The target is the Gamma-butyrobetaine hydroxylase-like N-terminal domain-containing protein from Verrucomicrobiota.

Target sequence: MTPVLQPSTIQKIGPELAIAWNDGVETYLPLEFLRRHCPCAACGGEPDVMGHVVRPPVSYNEKSFDLAGWQGVGGYAIQPKWGDGHSTGIFSYKYLRRLTEFVP

Starting minibinder sequence: QTYTVTDDDFGITVTATLDGDIFKITVDDDGDVFTALVDKKYIKENSINFVMLRRKDGKMAAWLILMFDGENFEVLHFEHHPLQ

Predicted structure:
Amino acid sequence: MTPVLQPSTIQKIGPELAIAWNDGVETYLPLEFLRRHCPCAACGGEPDVMGHVVRPPVSYNEKSFDLAGWQGVGGYAIQPKWGDGHSTGIFSYKYLRRLTEFVP
Amino acid sequence: QTYTVTDDDFGITVTATLDGDIFKITVDDDGDVFTALVDKKYIKENSINFVMLRRKDGKMAAWLILMFDGENFEVLHFEHHPLQ
């Protein structure tokens, strides 16, 4: 029986978000990587005629990668609050866990 | 070829039908239907794939984030996006 995936702990450690998961795995997401993969509609961009989603023309500054905090959402996600005031992204635990596979 | 995935966390069913070089991707969100046409070259294996879908009435779009491993799709994120 596989439990529903949930964090046991979430901590900001230097330039990374560290998550200990209830399955015993620990993952680390660089804050810039996390911000650039924000799933909100404002960060998602527009598809061209061939369905290619063009990256949004988001202007980042140094505060854009500062994680000021986060809130839990419905037991399935967190909503980060960034230093530039951006807070519209809701990162599901499923999404957070899969993102770690793509950290360079 | 047709791929179907039901995601209980977001309460949606995603159907992706490949016709030639074009995926027709449909999301059924409890009867609310969104569609997109995506050239298959933009759906990458073992990668995070962003898809914007539109409802027929043109008043709502949706963001869908998918993982594709060559055999199955997995839903990573789904969110409504009002068109303004």

All structures and binding outcomes here come from computation, not from experiment.

The first mutant carries F50Y, on strand 5 of the binder, where phenylalanine rests against target V53. Predicted affinity rises. The tyrosine keeps that contact and also reaches target R55, while binder E74 settles against target K94. The hydroxyl probably suits this partly polar surface, with the ring still covering the valine. F50Y joins the parent sequence, the best design so far, on which each new mutant is built.

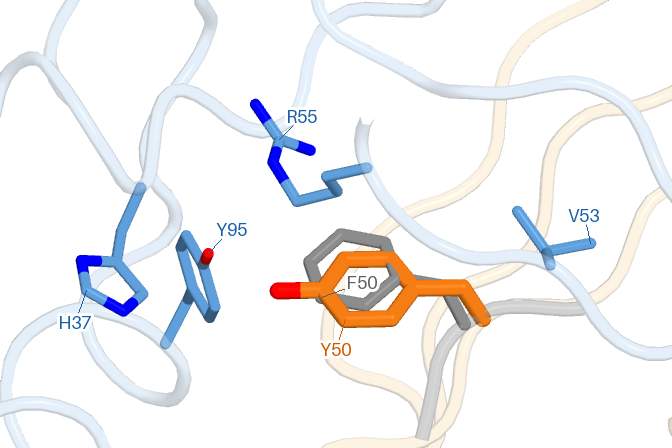
F50Y, with the old side chain in gray, the new one in orange, and target H37, V53, R55 and Y95 in blue. The close-ups each come from a single predicted structure, whose polar contacts are dashed; some don't hold up in repeat predictions, and the text doesn't count them.

W63Q changes a tryptophan on binder strand 6 that hydrogen-bonds to the backbone of target P39 and lies against A41, G44 and V53. The mutant ranks far lower, and no reliable bound arrangement emerges. Glutamine can donate a hydrogen bond too, so the likely loss is the broad ring that covers these small target residues.

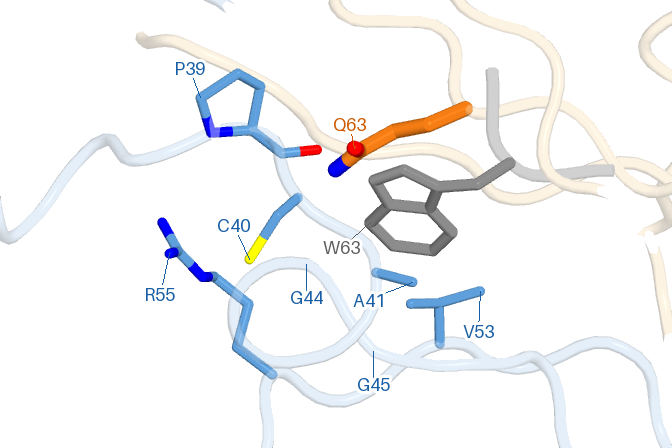
W63Q beside target P39, A41, G44 and V53.

L37N+M52N alters two binder residues: L37 on strand 4 only grazes target M50 and G51, and M52 on strand 5 leans on target P47. This mutant is expected to be a stronger binder. Each asparagine touches the same residues as its predecessor, so the contacts do not explain the gain, and neither change can be credited alone. Both enter the parent sequence.

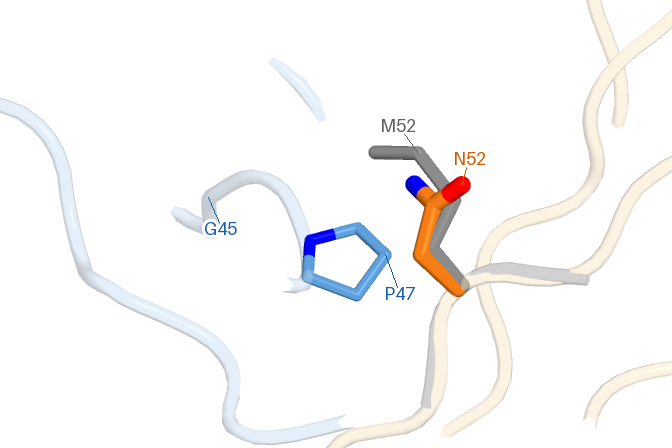
M52N near target G45 and P47.

W63N puts a short amide in place of the binder tryptophan that spans target P39, A41, G44 and V53. Predicted affinity falls sharply. The asparagine merely brushes target C40 and A41, and contacts shift elsewhere, with binder D9 and F10 leaving target Y76. It seems too small to fill the space the ring occupied.

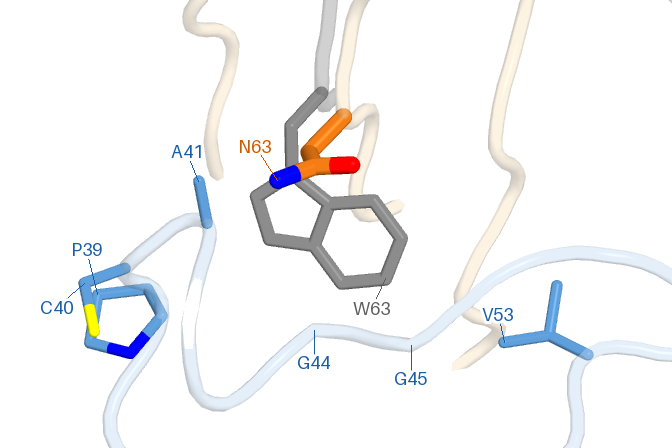
W63N with target P39, C40, A41, G44 and V53.

D9E lengthens a binder loop aspartate that sits against target Y76. Predicted affinity is much lower. The glutamate only skims target K94, and binder Y50, H77 and E79 lose contacts with target V53, P39 and A41, respectively. Since the charge is unchanged, the extra length may disturb how the whole binder sits.

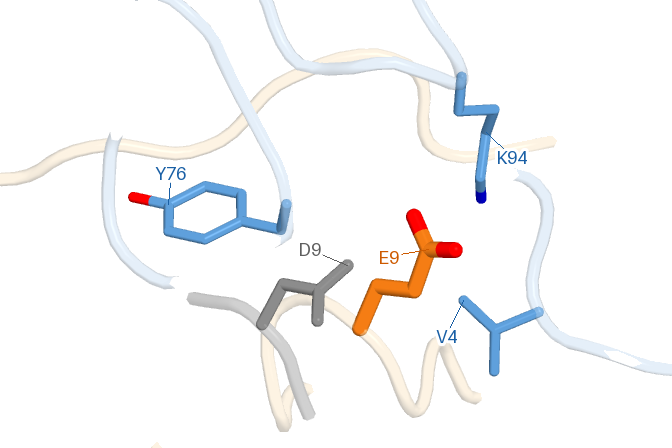
D9E and target V4, Y76 and K94.

E79Y replaces a glutamate on binder strand 7 that touches target C40 and A41 and hydrogen-bonds to the backbone of A41. The result ranks far below the parent sequence. The tyrosine bonds to the backbone of target P39, C40 and A41, but amid other shifts, binder D9 and F10 lose target Y76 and binder I48 loses target Y95. Making room for the ring may cost more than the new hydrogen bonds return.

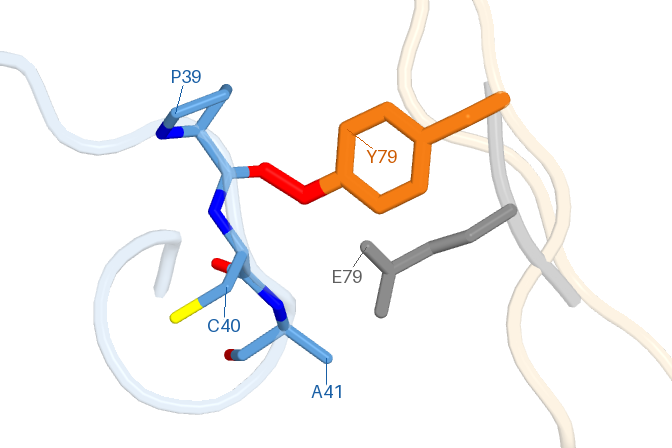
E79Y next to target P39, C40 and A41.

D7E extends the aspartate on binder strand 1 that forms a salt bridge with target K94. A much weaker binder is expected. The glutamate finds no lasting partner, and binder D8, D9 and E74 pair with the lysine instead, while binder V75 loses its backbone hydrogen bond to it. The geometry around this lysine appears to matter more than the number of salt bridges.

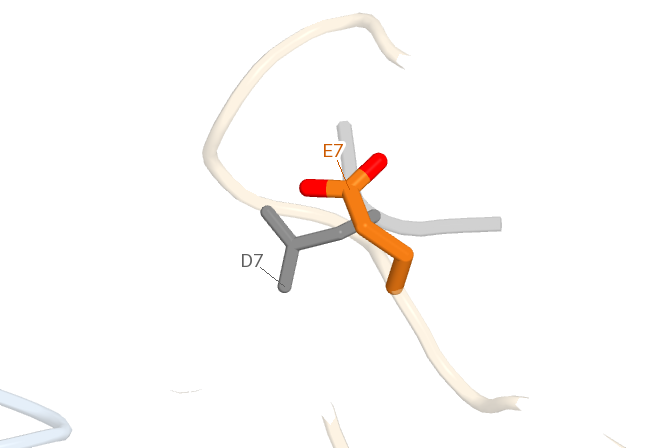
D7E, with the old binder laid onto the new pose and no target residue near enough to draw.

E74R+L76R changes two residues on binder strand 7. E74 touches target K94 and forms a salt bridge with R98; L76 makes a backbone hydrogen bond to target S92 and nestles among K94, Y95 and R98. Predicted affinity falls steeply, and the binder cannot be placed with confidence. Two arginines facing a positively charged helix probably repel it, though their separate effects are unknown.

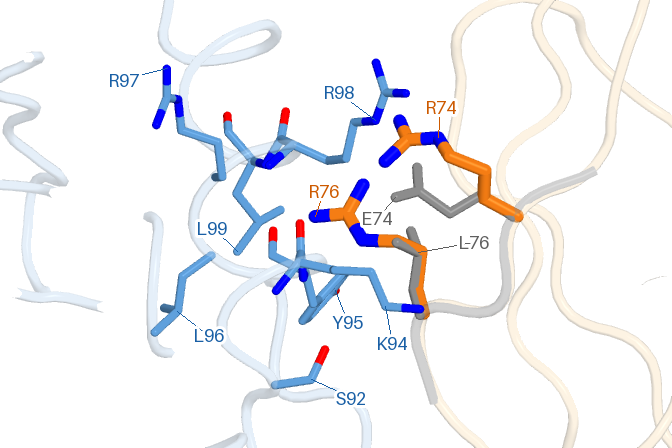
E74R+L76R laid onto the earlier design's pose, with target S92, K94, Y95 and R98.

W63D swaps in an acid for the binder tryptophan that bonds to the backbone of target P39 and covers A41, G44 and V53. This mutant ranks much lower and yields no dependable complex. Aspartate has neither the ring nor its hydrogen-bond donor, and like both amides, it probably leaves this patch poorly covered.

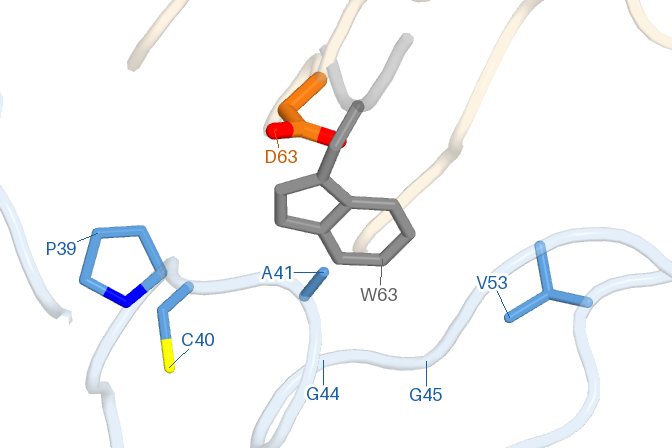
W63D among target P39, A41, G44 and V53.

In I48H+E79N, the binder's strand 5 isoleucine starts out against target Y95 and F102, and its glutamate against target C40 and A41. Predicted affinity is far lower, with no trustworthy pose. Histidine may be too polar for the aromatic patch, and asparagine too short to reach the backbone of target A41, but the pair does not separate these explanations.

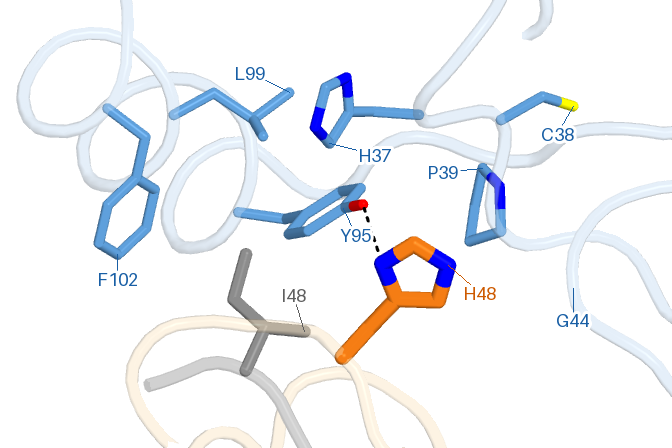
I48H with target P39, Y95, L99 and F102.

E79Q keeps the length but removes the charge of the binder glutamate that bonds to the backbone of target A41. The mutant is expected to be a weaker binder. Glutamine makes only glancing contact with target P39, C40 and T88, and binder H77 loses its hydrogen bond to target P39. A charged carboxylate is plausibly the better partner for a backbone NH in this loop.

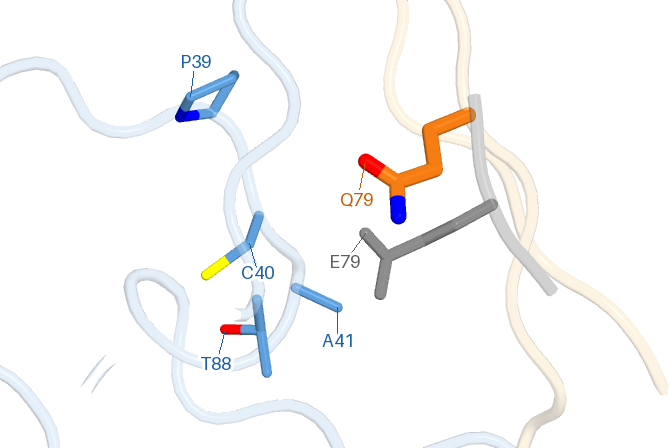
E79Q near target P39, C40, A41 and T88.

E74D shortens the binder glutamate that lies along target K94 and pairs with R98. Predicted affinity falls. The aspartate forms its salt bridge with target K94 instead, and binder I48 loses target Y95. The longer side chain is probably needed to reach the arginine.

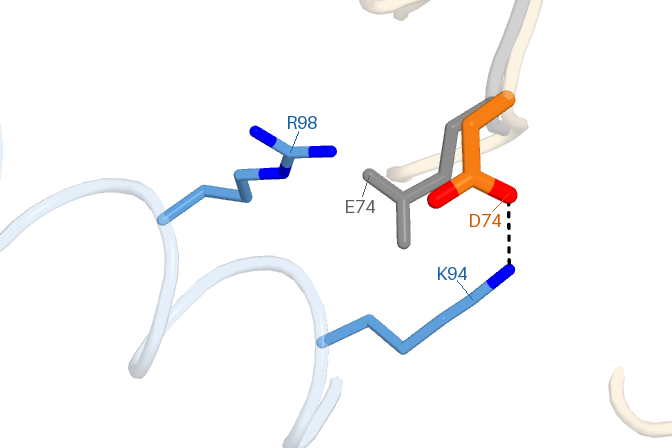
E74D with target K94 and R98.

E79D trims one carbon from the binder glutamate that contacts target C40 and A41. It ranks far lower, and the bound position becomes uncertain. The charge survives, which suggests that reach matters here as well.

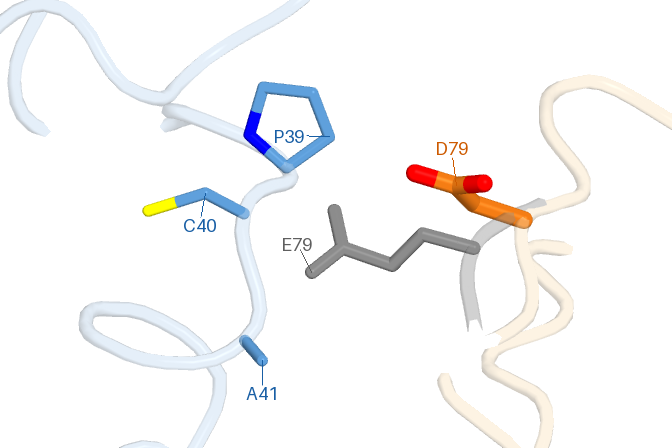
E79D beside target P39, C40 and A41.

W63N+E74F replaces both the binder tryptophan over target P39, A41, G44 and V53 and the binder glutamate paired with target R98. Predicted affinity is much lower, and no convincing complex forms. W63N alone already causes a large drop, so this says little about phenylalanine at binder position 74.

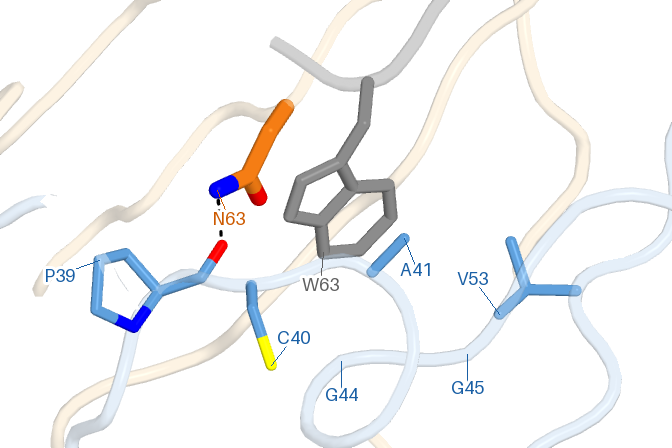
W63N and target P39, A41, G44 and V53.

M67Y changes a methionine on binder strand 6 that lies against target R98 and F102. Predicted affinity rises sharply. The tyrosine keeps both partners, while binder I48 gains contact with target R98 and binder Y42 with target M50, although binder V75 loses its backbone hydrogen bond to target K94. A flat, rigid ring probably fits against arginine and phenylalanine better than a flexible chain does. M67Y is carried into the parent sequence.

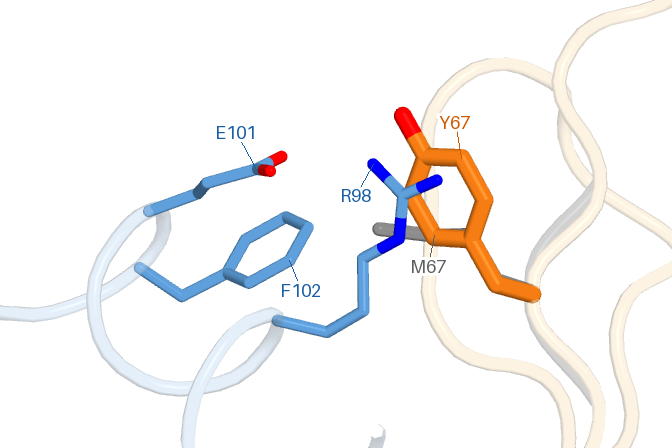
M67Y with target R98, E101 and F102.

Y42E replaces a binder loop tyrosine resting on target M50 and H52. Predicted affinity is about the same. The glutamate has no consistent contact, and binder V38 and D39 let go of target G51 and M50, including a hydrogen bond between backbones. This edge of the interface apparently contributes little. The parent sequence keeps its tyrosine.

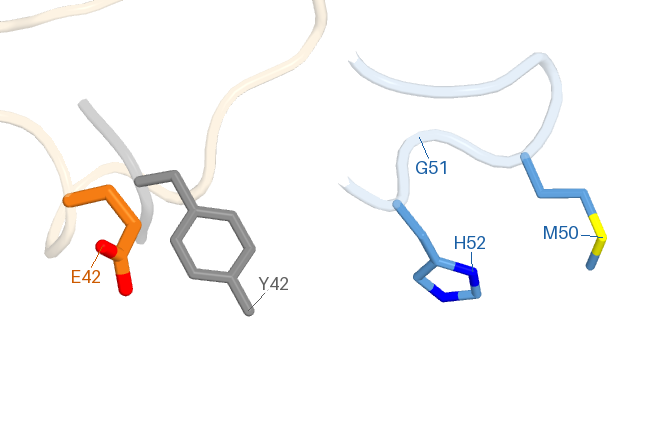
Y42E near target M50, G51 and H52.

E79Y is now made in the parent sequence that contains Y67, where the binder glutamate still engages target C40 and A41. The mutant ranks far lower. The tyrosine touches only target C40, and although some contacts form elsewhere, binder W63 and I65 lose their holds on target P39. As before, the bulky ring seems to unsettle other parts of the interface.

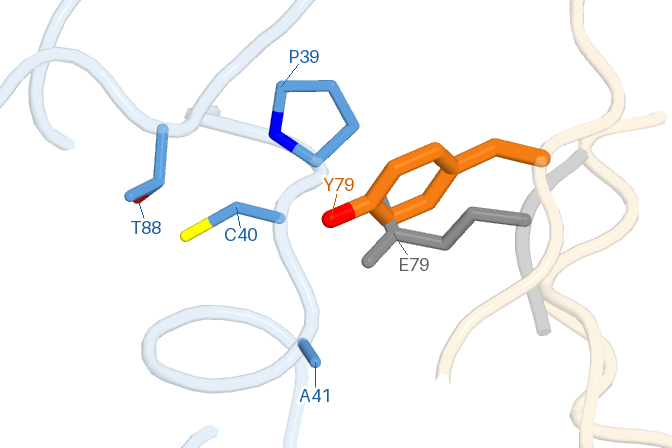
E79Y with target P39, C40, A41 and T88.

D39I+H77L changes binder D39 on strand 4, which touches target M50 and bonds to it backbone to backbone, and binder H77 on strand 7, which hydrogen-bonds to the backbone of target P39 and I90. This is expected to be a much weaker binder. The isoleucine still touches target M50 and the leucine target P39, but those hydrogen bonds are gone. Because Y42E shed the bond to target M50 at little cost, the histidine is the likelier loss, though no mutant isolates it.

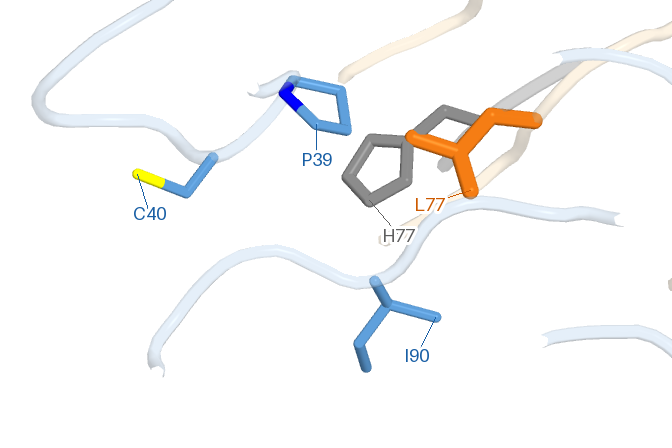
H77L beside target P39, C40 and I90.

E79D, made this time alongside binder Y67, shortens the glutamate that touches target C40 and bonds to the backbone of A41. Predicted affinity is lower. The aspartate holds no stable contact, binder Y50 loses target V53, and binder W63 loses target A41. The shorter acid again appears to fall short of the loop.

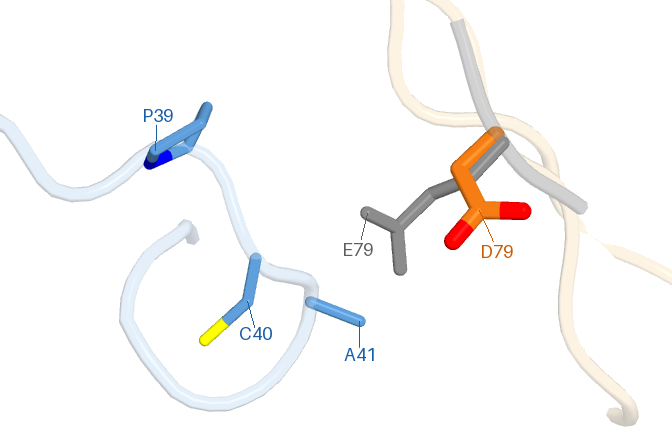
E79D and target P39, C40 and A41.

The best design overall is F50Y+L37N+M52N+M67Y, which ranks far higher than the start and has a confidently modelled interface.

Its sequence is: QTYTVTDDDFGITVTATLDGDIFKITVDDDGDVFTANVDKKYIKENSINYVNLRRKDGKMAAWLILYFDGENFEVLHFEHHPLQ

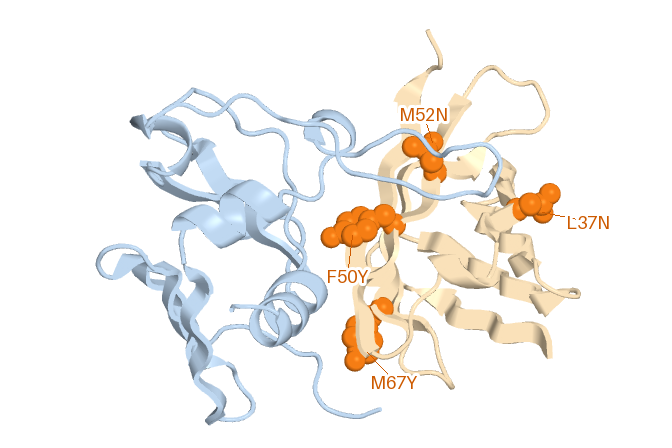
The whole final complex, with the target in pale blue, the binder in pale orange and the side chains that differ from the start as orange spheres.

The predictions favor a binder that holds two parts of this target. At the target loop around P39 to G44, they call for side chains that bond to the backbone: a broad tryptophan at binder position 63, a glutamate at 79 with both its charge and its length, and probably a histidine at 77. Along the target helix from K94 to F102, they favor an aromatic tyrosine at binder position 67, backed by hydrophobic I48, I65 and L76. The binder's acids there need the right reach, with D7 meeting target K94 and E74 meeting target R98. Nearby, the preferred binder has a short aspartate at 9, a tyrosine at 50 and, as a pair, asparagines at 37 and 52, while position 42 tolerates losing its ring.

The predictions argue against small polar residues at binder position 63, shorter, neutral or bulky ones at 79, and probably positive charges facing the helix. Even swapping aspartate and glutamate lowers predicted affinity at binder positions 7, 9, 74 and 79.